Mutating a nanobody against ClpS, position by position

The target is the ATP-dependent Clp protease adapter protein ClpS from an unclassified Symploca: MSVETIEKRSTARKHAPRYRVLLHNDDFNSMEYVVQVLISTVASLTQPEAVNIMMEAHISGIALVITCAQEHAEFYCETLKNNGLTSTMEPDE

The starting binder is a 113-residue nanobody (VHH): DVQLQASGGGSVQAGGSLRLSCVASQNISDLYFLGWYRQVPGSQRERVALIWQGKPYYAGSVEGRFTISRDNAKNSIYLQMNNLKPEDSAVYYCRAFRSESYWGQGTQVTVSS

Folding the sequences together gives this model.
Amino acid sequence: MSVETIEKRSTARKHAPRYRVLLHNDDFNSMEYVVQVLISTVASLTQPEAVNIMMEAHISGIALVITCAQEHAEFYCETLKNNGLTSTMEPDE
Amino acid sequence: DVQLQASGGGSVQAGGSLRLSCVASQNISDLYFLGWYRQVPGSQRERVALIWQGKPYYAGSVEGRFTISRDNAKNSIYLQMNNLKPEDSAVYYCRAFRSESYWGQGTQVTVSS
């Protein structure tokens, strides 16, 4: 004798893990250059958003650039570093 | 573009006070930020104080001693510097940022022990 349990399927969150791309303060690059690199690297950023990210890093030491899928985060982080900025990435938990 | 004229520097004894002024050639209410930086010979300019999004931010070395303020009607920002120390001696520059940085000419502050 078997009991068949019909469990109502709940919709679990199914998208890929997301990562936070972070910008760290640096004293070597101009604010203008940092803003230009951010805009050229992350096309969805507006100039006001890029300025705010740069200012947050300047004032607080670290700022969130974007939260995105791992492959995009790896690309953004590496591109920021290749342009002389200090960037890291971490899982969005 | 934005032209900035800094003034108010001078020589004081340690423990003294100075007030720096910076007058802008244009309305300052729509700038991303305004602030004061300083430079000693052989070093890079360092942030002293700035106003961003209506809030003041200070370097740790000056917090509690310096006060930044602004008067939009006069297109001016000020730096009240109290309890000055010899290590505060530097050329002080005002800075404004919109799409690029605009710098004042600088004003010398010299604090004697």

The site is mostly helical, taking in target residues M31 and E32 and the stretch from P48 to I59. It mixes hydrophobic side chains (M31, V51, M54, M55, I59) with polar ones (E32, N52, E56, H58). Numbering runs sequentially along each chain and follows no antibody scheme. All structures and effects here are computational, with each verdict coming from a predicted model of the interface and none from an assay. Every mutant is made from and compared with the current lead, initially the starting design.

1. F97W, in CDR3, leaves predicted binding essentially unchanged. Binder F97 lies against target M31, E32, V51 and M54. The tryptophan keeps V51 and hydrogen-bonds to E32, but gives up the methionines. Elsewhere, binder Y32 picks up target N52 and M55, and binder Q44 bonds to the backbone of target D27. The gains and losses appear to cancel, and the starting design stays the lead.

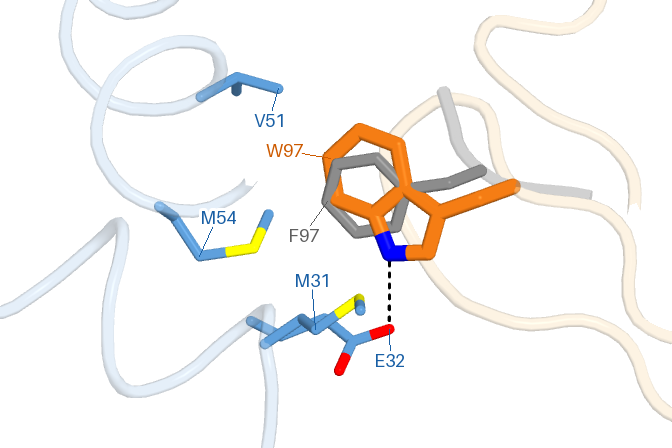
F97W with target M31, E32, V51 and M54, showing the old side chain in gray, the new one in orange and the target residues in blue. These views use one predicted model apiece and draw its polar contacts as dashes; the discussion ignores those that don't recur across predictions.

2. L31F, in CDR1, is favored by the calculation. Neither leucine nor phenylalanine makes a lasting contact with the target here. Binder W52 gains a hydrogen bond to target N52, while binder Y37 loses its bond to target H58 and binder R95 eases off target M31. The larger ring may influence how the loop sits, though the contacts do not really explain the gain. This mutant becomes the current lead.

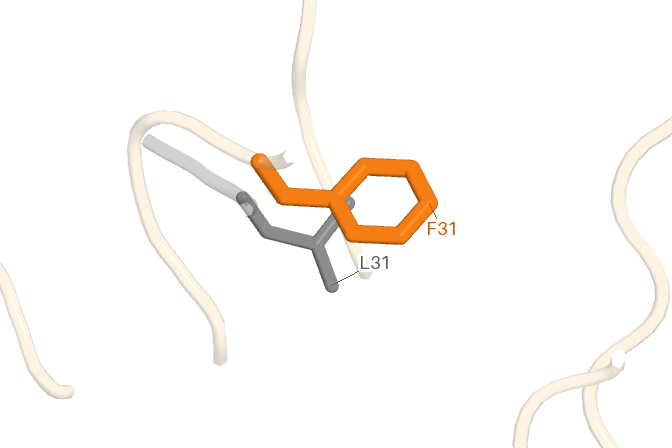
L31F, with no target residue near enough to be drawn.

3. With W52Y, in CDR2, predicted affinity falls. The tryptophan spreads across target N52, M55, E56 and I59. Tyrosine still hydrogen-bonds to N52 and reaches M55 and I59, but no longer lies against N52 or E56. Since the hydrogen bond survives, the likely cost is the surface that the broader indole covers. W52 is kept.

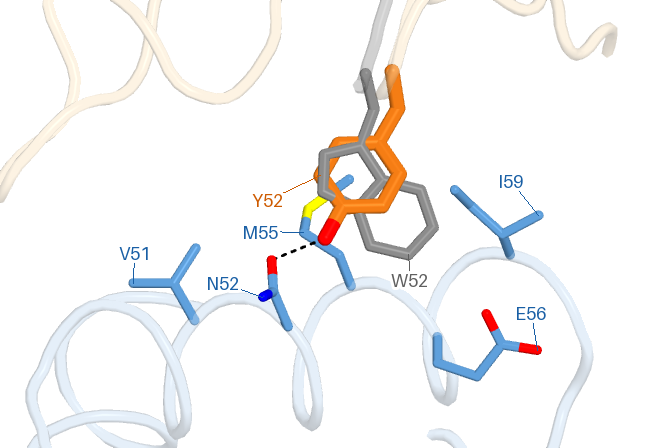
W52Y with target V51, N52, M55, E56 and I59.

4. Y32F+S101E reduces predicted binding. In CDR1, phenylalanine rests on target P48 and V51 just as tyrosine does. In CDR3, binder S101 hydrogen-bonds to target E32, partly through backbone, and the glutamate trades this for a bond to the backbone of target M31. Binder F97 also loses target M54, although binder Y37 and R95 regain target H58 and M31, respectively. A new negative charge near target E32 is a plausible culprit, but neither mutation is tested alone. Both are dropped.

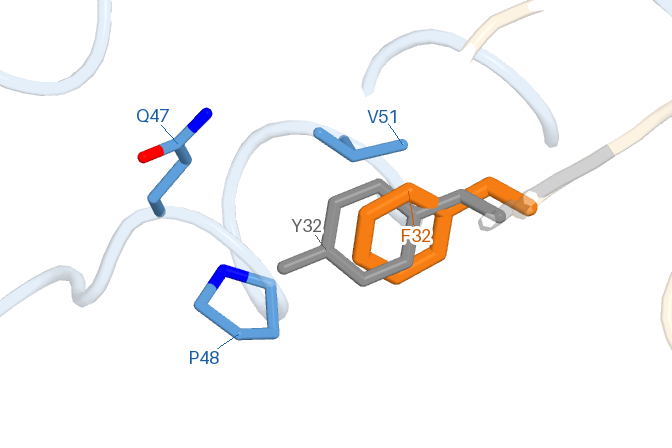
Y32F with target Q47, P48 and V51.

5. Y32N is strongly disfavored by the calculation. The short, polar asparagine holds neither target P48 nor V51, leaving that nonpolar patch without its partner. The changes extend to CDR2, where binder L50 comes off target M55 and binder W52 loses both its bond to target N52 and its contact with E56. New framework contacts with target H58 and F28 do not compensate, and the lead keeps its tyrosine.

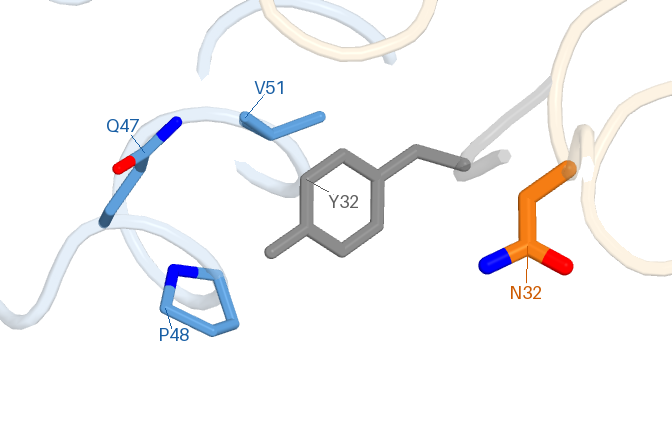
Y32N with target Q47, P48 and V51.

6. Y32H lowers predicted affinity. Histidine holds on to target V51 but not P48, and the bond from binder W52 to target N52 disappears. Binder Y37, R47 and R95 gain contacts with target H58, the I59 backbone and M31, respectively. Keeping V51 may be why histidine costs less than asparagine, though a polar ring still seems a poor match for this patch. The lead is unchanged.

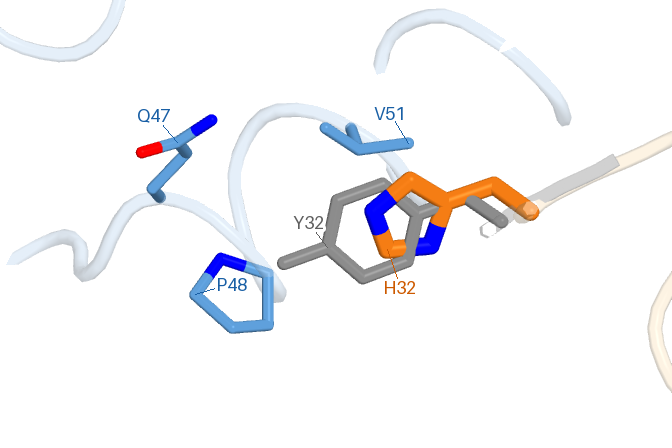
Y32H with target Q47, P48 and V51.

7. For W52G+S101E, predicted binding is sharply reduced. The mutant cannot be placed reliably on the target, so its contacts are unknown. Glycine removes the entire side chain that covers target N52, M55, E56 and I59, and glutamate again replaces the serine that bonds to target E32. Given the W52Y result, losing the ring probably matters, but its share cannot be separated from that of S101E. Neither is kept.

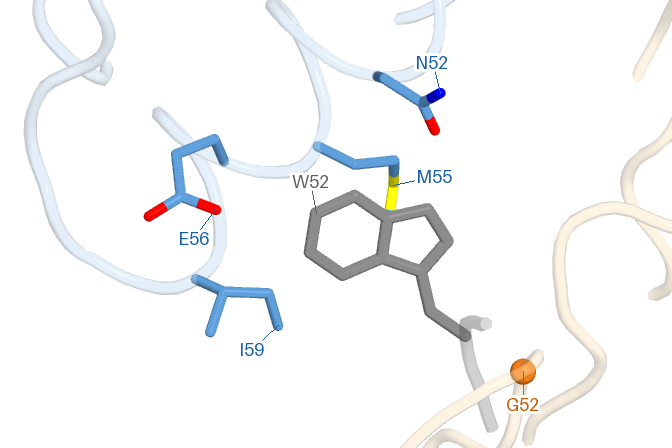
W52G laid onto the current lead's pose, with target N52, M55, E56 and I59.

8. Y32W+R95V is disfavored by the calculation. Tryptophan retains target P48 and V51 and adds Q47. In CDR3, binder R95 only grazes target M31 and E32, and valine just brushes M31. The framework gains contacts with target H58 and F28, but binder L50 loses target M55. A bulkier residue 32 may shift the binder, or the arginine may help in a way its contacts do not show. The pair is discarded.

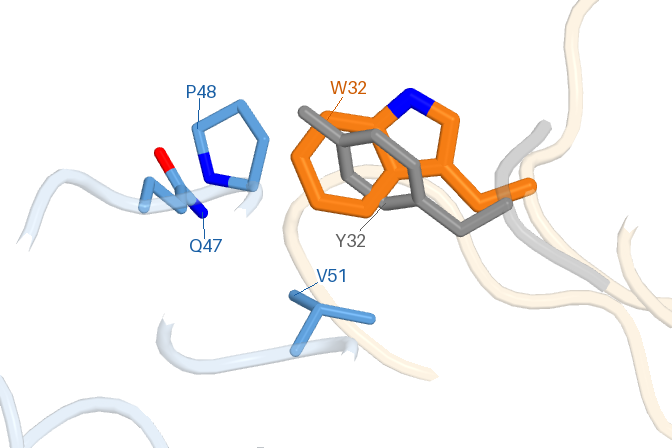
Y32W with target Q47, P48 and V51.

9. With L50W+R98W, predicted affinity falls steeply. In the lead, binder L50 of CDR2 sits against target M55, while binder R98 of CDR3 only skims target Q47 and V51. The double mutant yields no trustworthy binding arrangement. Tryptophan could be too large for the leucine's place in the interface, although the CDR3 change may contribute as well. The lead keeps both original residues.

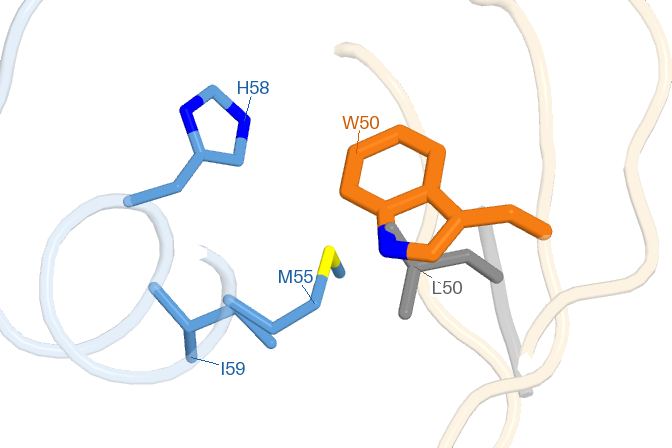
L50W with target M55, H58 and I59.

10. F97L greatly reduces predicted binding. Leucine faces the same target residues as phenylalanine (M31, E32, V51 and M54) but hardly reaches them. Binder W52 and Q53 also lose their hydrogen bonds to target N52, while binder R47 gains contact with target H58. Tryptophan is tolerated here in the first mutant, so the position seems to need a large aromatic ring, with hydrophobicity alone falling short. F97 stays.

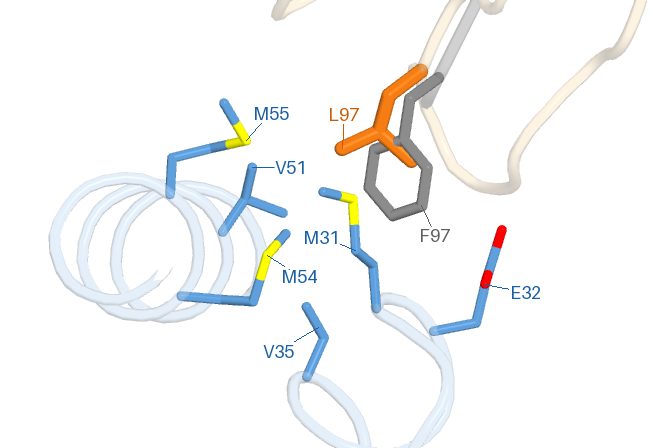
F97L with target M31, E32, V35, V51, M54 and M55.

11. E100K+S101N, both in CDR3, is heavily disfavored by the calculation. Binder E100 makes only glancing contact with target E32, whereas the lysine lies against it. The asparagine preserves the serine's hydrogen bonding to E32 and adds packing, and binder Y37 and R95 regain target H58 and M31. A positive charge beside a glutamate looks attractive on paper, and these contacts do not account for the loss. Neither mutation is carried forward.

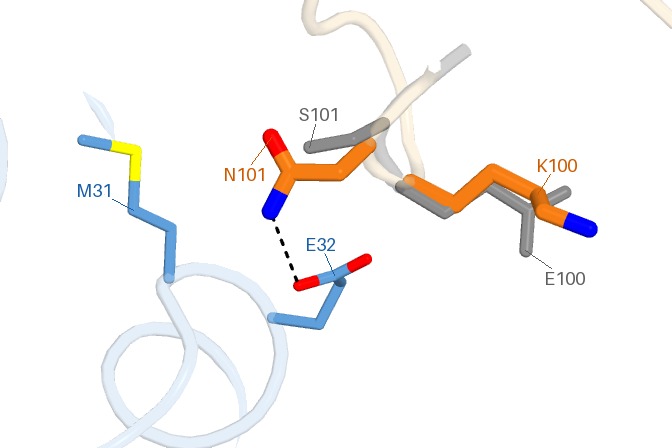
E100K+S101N with target M31 and E32.

12. With Y32V, predicted affinity rises. Valine keeps target V51 and lets go of P48. In the framework, binder Y37 now packs against and hydrogen-bonds to target H58, and binder R47 bonds to the backbone of target I59. In exchange, binder W52 loses its bond to target N52, binder F97 leaves target V51, and binder S101 keeps only its backbone bond to target E32. Similar framework contacts appear with Y32H, so they cannot be the whole explanation. A reading that fits the series is that a compact, nonpolar side chain suits V51 better than a polar or bulky one. The current lead is now L31F+Y32V.

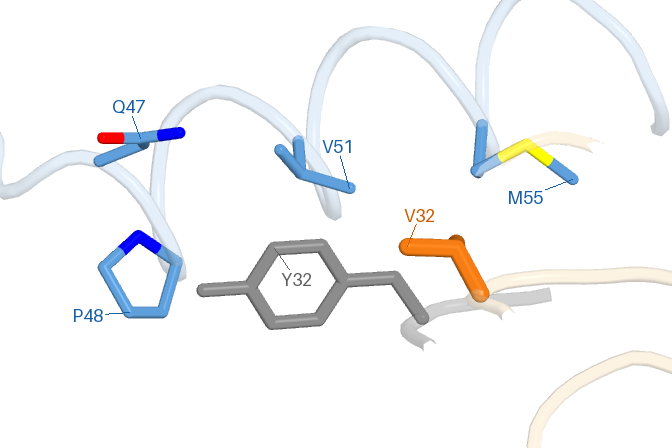
Y32V with target Q47, P48, V51 and M55.

13. F33R, in CDR1, causes a large drop in predicted binding. Binder F33 rests against target M31 and M55, whose flexible, sulfur-containing side chains pair well with aromatic rings. With arginine, the model finds no dependable placement for the binder. It probably both removes that packing and pushes a charge into a greasy spot. F33 is retained.

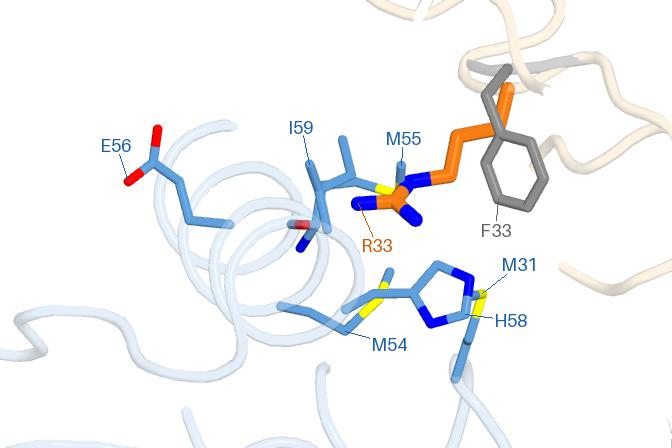
F33R laid onto the current lead's pose, with target M31, M54, M55, E56, H58 and I59.

14. L34M+F97W improves predicted binding. Binder residue 34, in CDR1, has no persistent target contact as either leucine or methionine. W97 keeps the phenylalanine's packing with target M31, E32 and M54, recovers V51 and adds a hydrogen bond to E32, which an indole NH can donate and a phenyl ring cannot. On the starting design, F97W alone loses the methionines and brings no gain. The difference could come from L34M, from the CDR1 mutations already present, or from their combination with the tryptophan. Both mutations join the current lead.

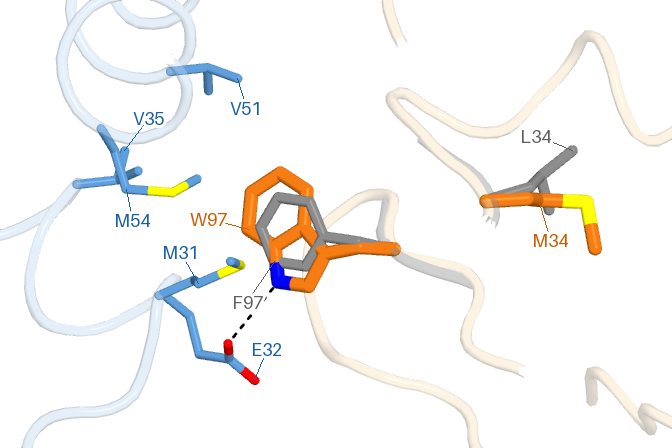
L34M+F97W with target M31, E32, V35, V51 and M54.

15. D30S, in CDR1, makes no appreciable difference to predicted affinity. Neither aspartate nor serine engages the target consistently, which suggests that the charge at this position matters little to the interface. The lead keeps D30.

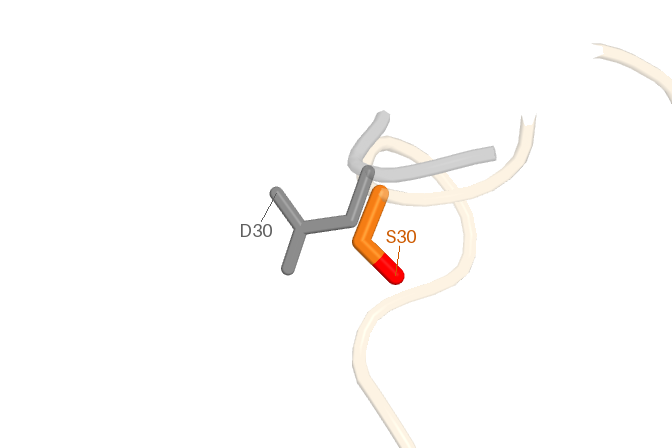
D30S, with no target residue near enough to be drawn.

16. F33P is strongly disfavored by the calculation. The ring that meets target M31 and M55 is gone, and no reliable complex emerges. Proline also removes a backbone NH and restricts the chain, so it may distort the loop. Together with F33R, this suggests that the phenylalanine's packing is important, although both replacements are drastic. The mutation is not kept.

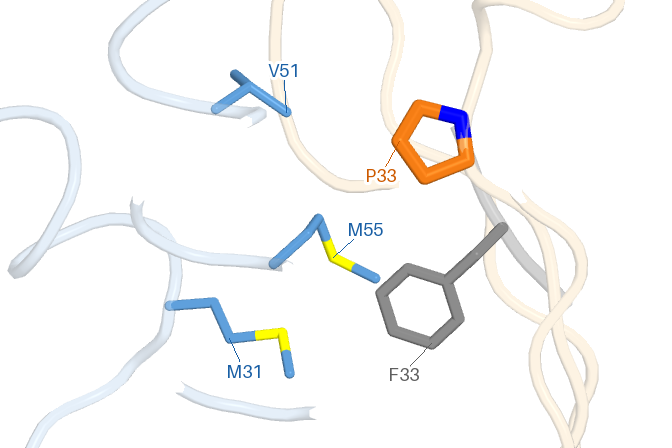
F33P with target M31, V51 and M55.

The best design overall is mutant 14, which carries L31F+Y32V+L34M+F97W. Its predicted binding is far better than that of the start, and its interface is modelled with confidence.

Its sequence is: DVQLQASGGGSVQAGGSLRLSCVASQNISDFVFMGWYRQVPGSQRERVALIWQGKPYYAGSVEGRFTISRDNAKNSIYLQMNNLKPEDSAVYYCRAWRSESYWGQGTQVTVSS

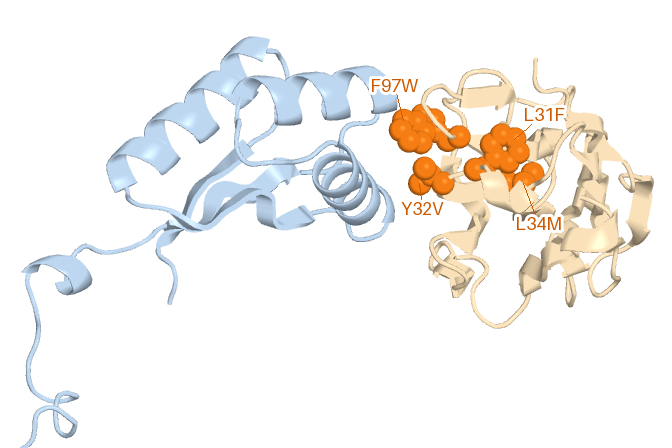
The whole final complex, with the target in pale blue, the binder in pale orange and the side chains that differ from the start as orange spheres.

For this target, the predictions favor broad aromatic side chains over the methionine-rich helical surface. Binder F33 covers target M31 and M55, and binder W52 covers target N52, M55 and I59. Binder W97 spans target M31, V51 and M54 while hydrogen-bonding to E32. At binder position 32, the best option tried is a compact valine against target V51. Binder F31 and M34 belong to the favored combination without steady target contacts, though M34 is never tested alone.

Around that core, binder L50 and Y57 add packing near target I59, and binder R95 rests on target M31. Hydrogen bonds link binder Y37 to target H58, binder R47 to the target I59 backbone, binder Q53 to target N52 and binder S101 to target E32.

The calculations argue against shrinking binder residue 52 or 97, putting arginine or proline at 33, or putting asparagine or histidine at 32. They also disfavor every paired change involving L50, R95, R98, E100 or S101, although no single mutation in those pairs can be blamed. Extra contacts at the edge of the site turn up in several disfavored mutants, so preserving the aromatic core is the better guide to predicted binding.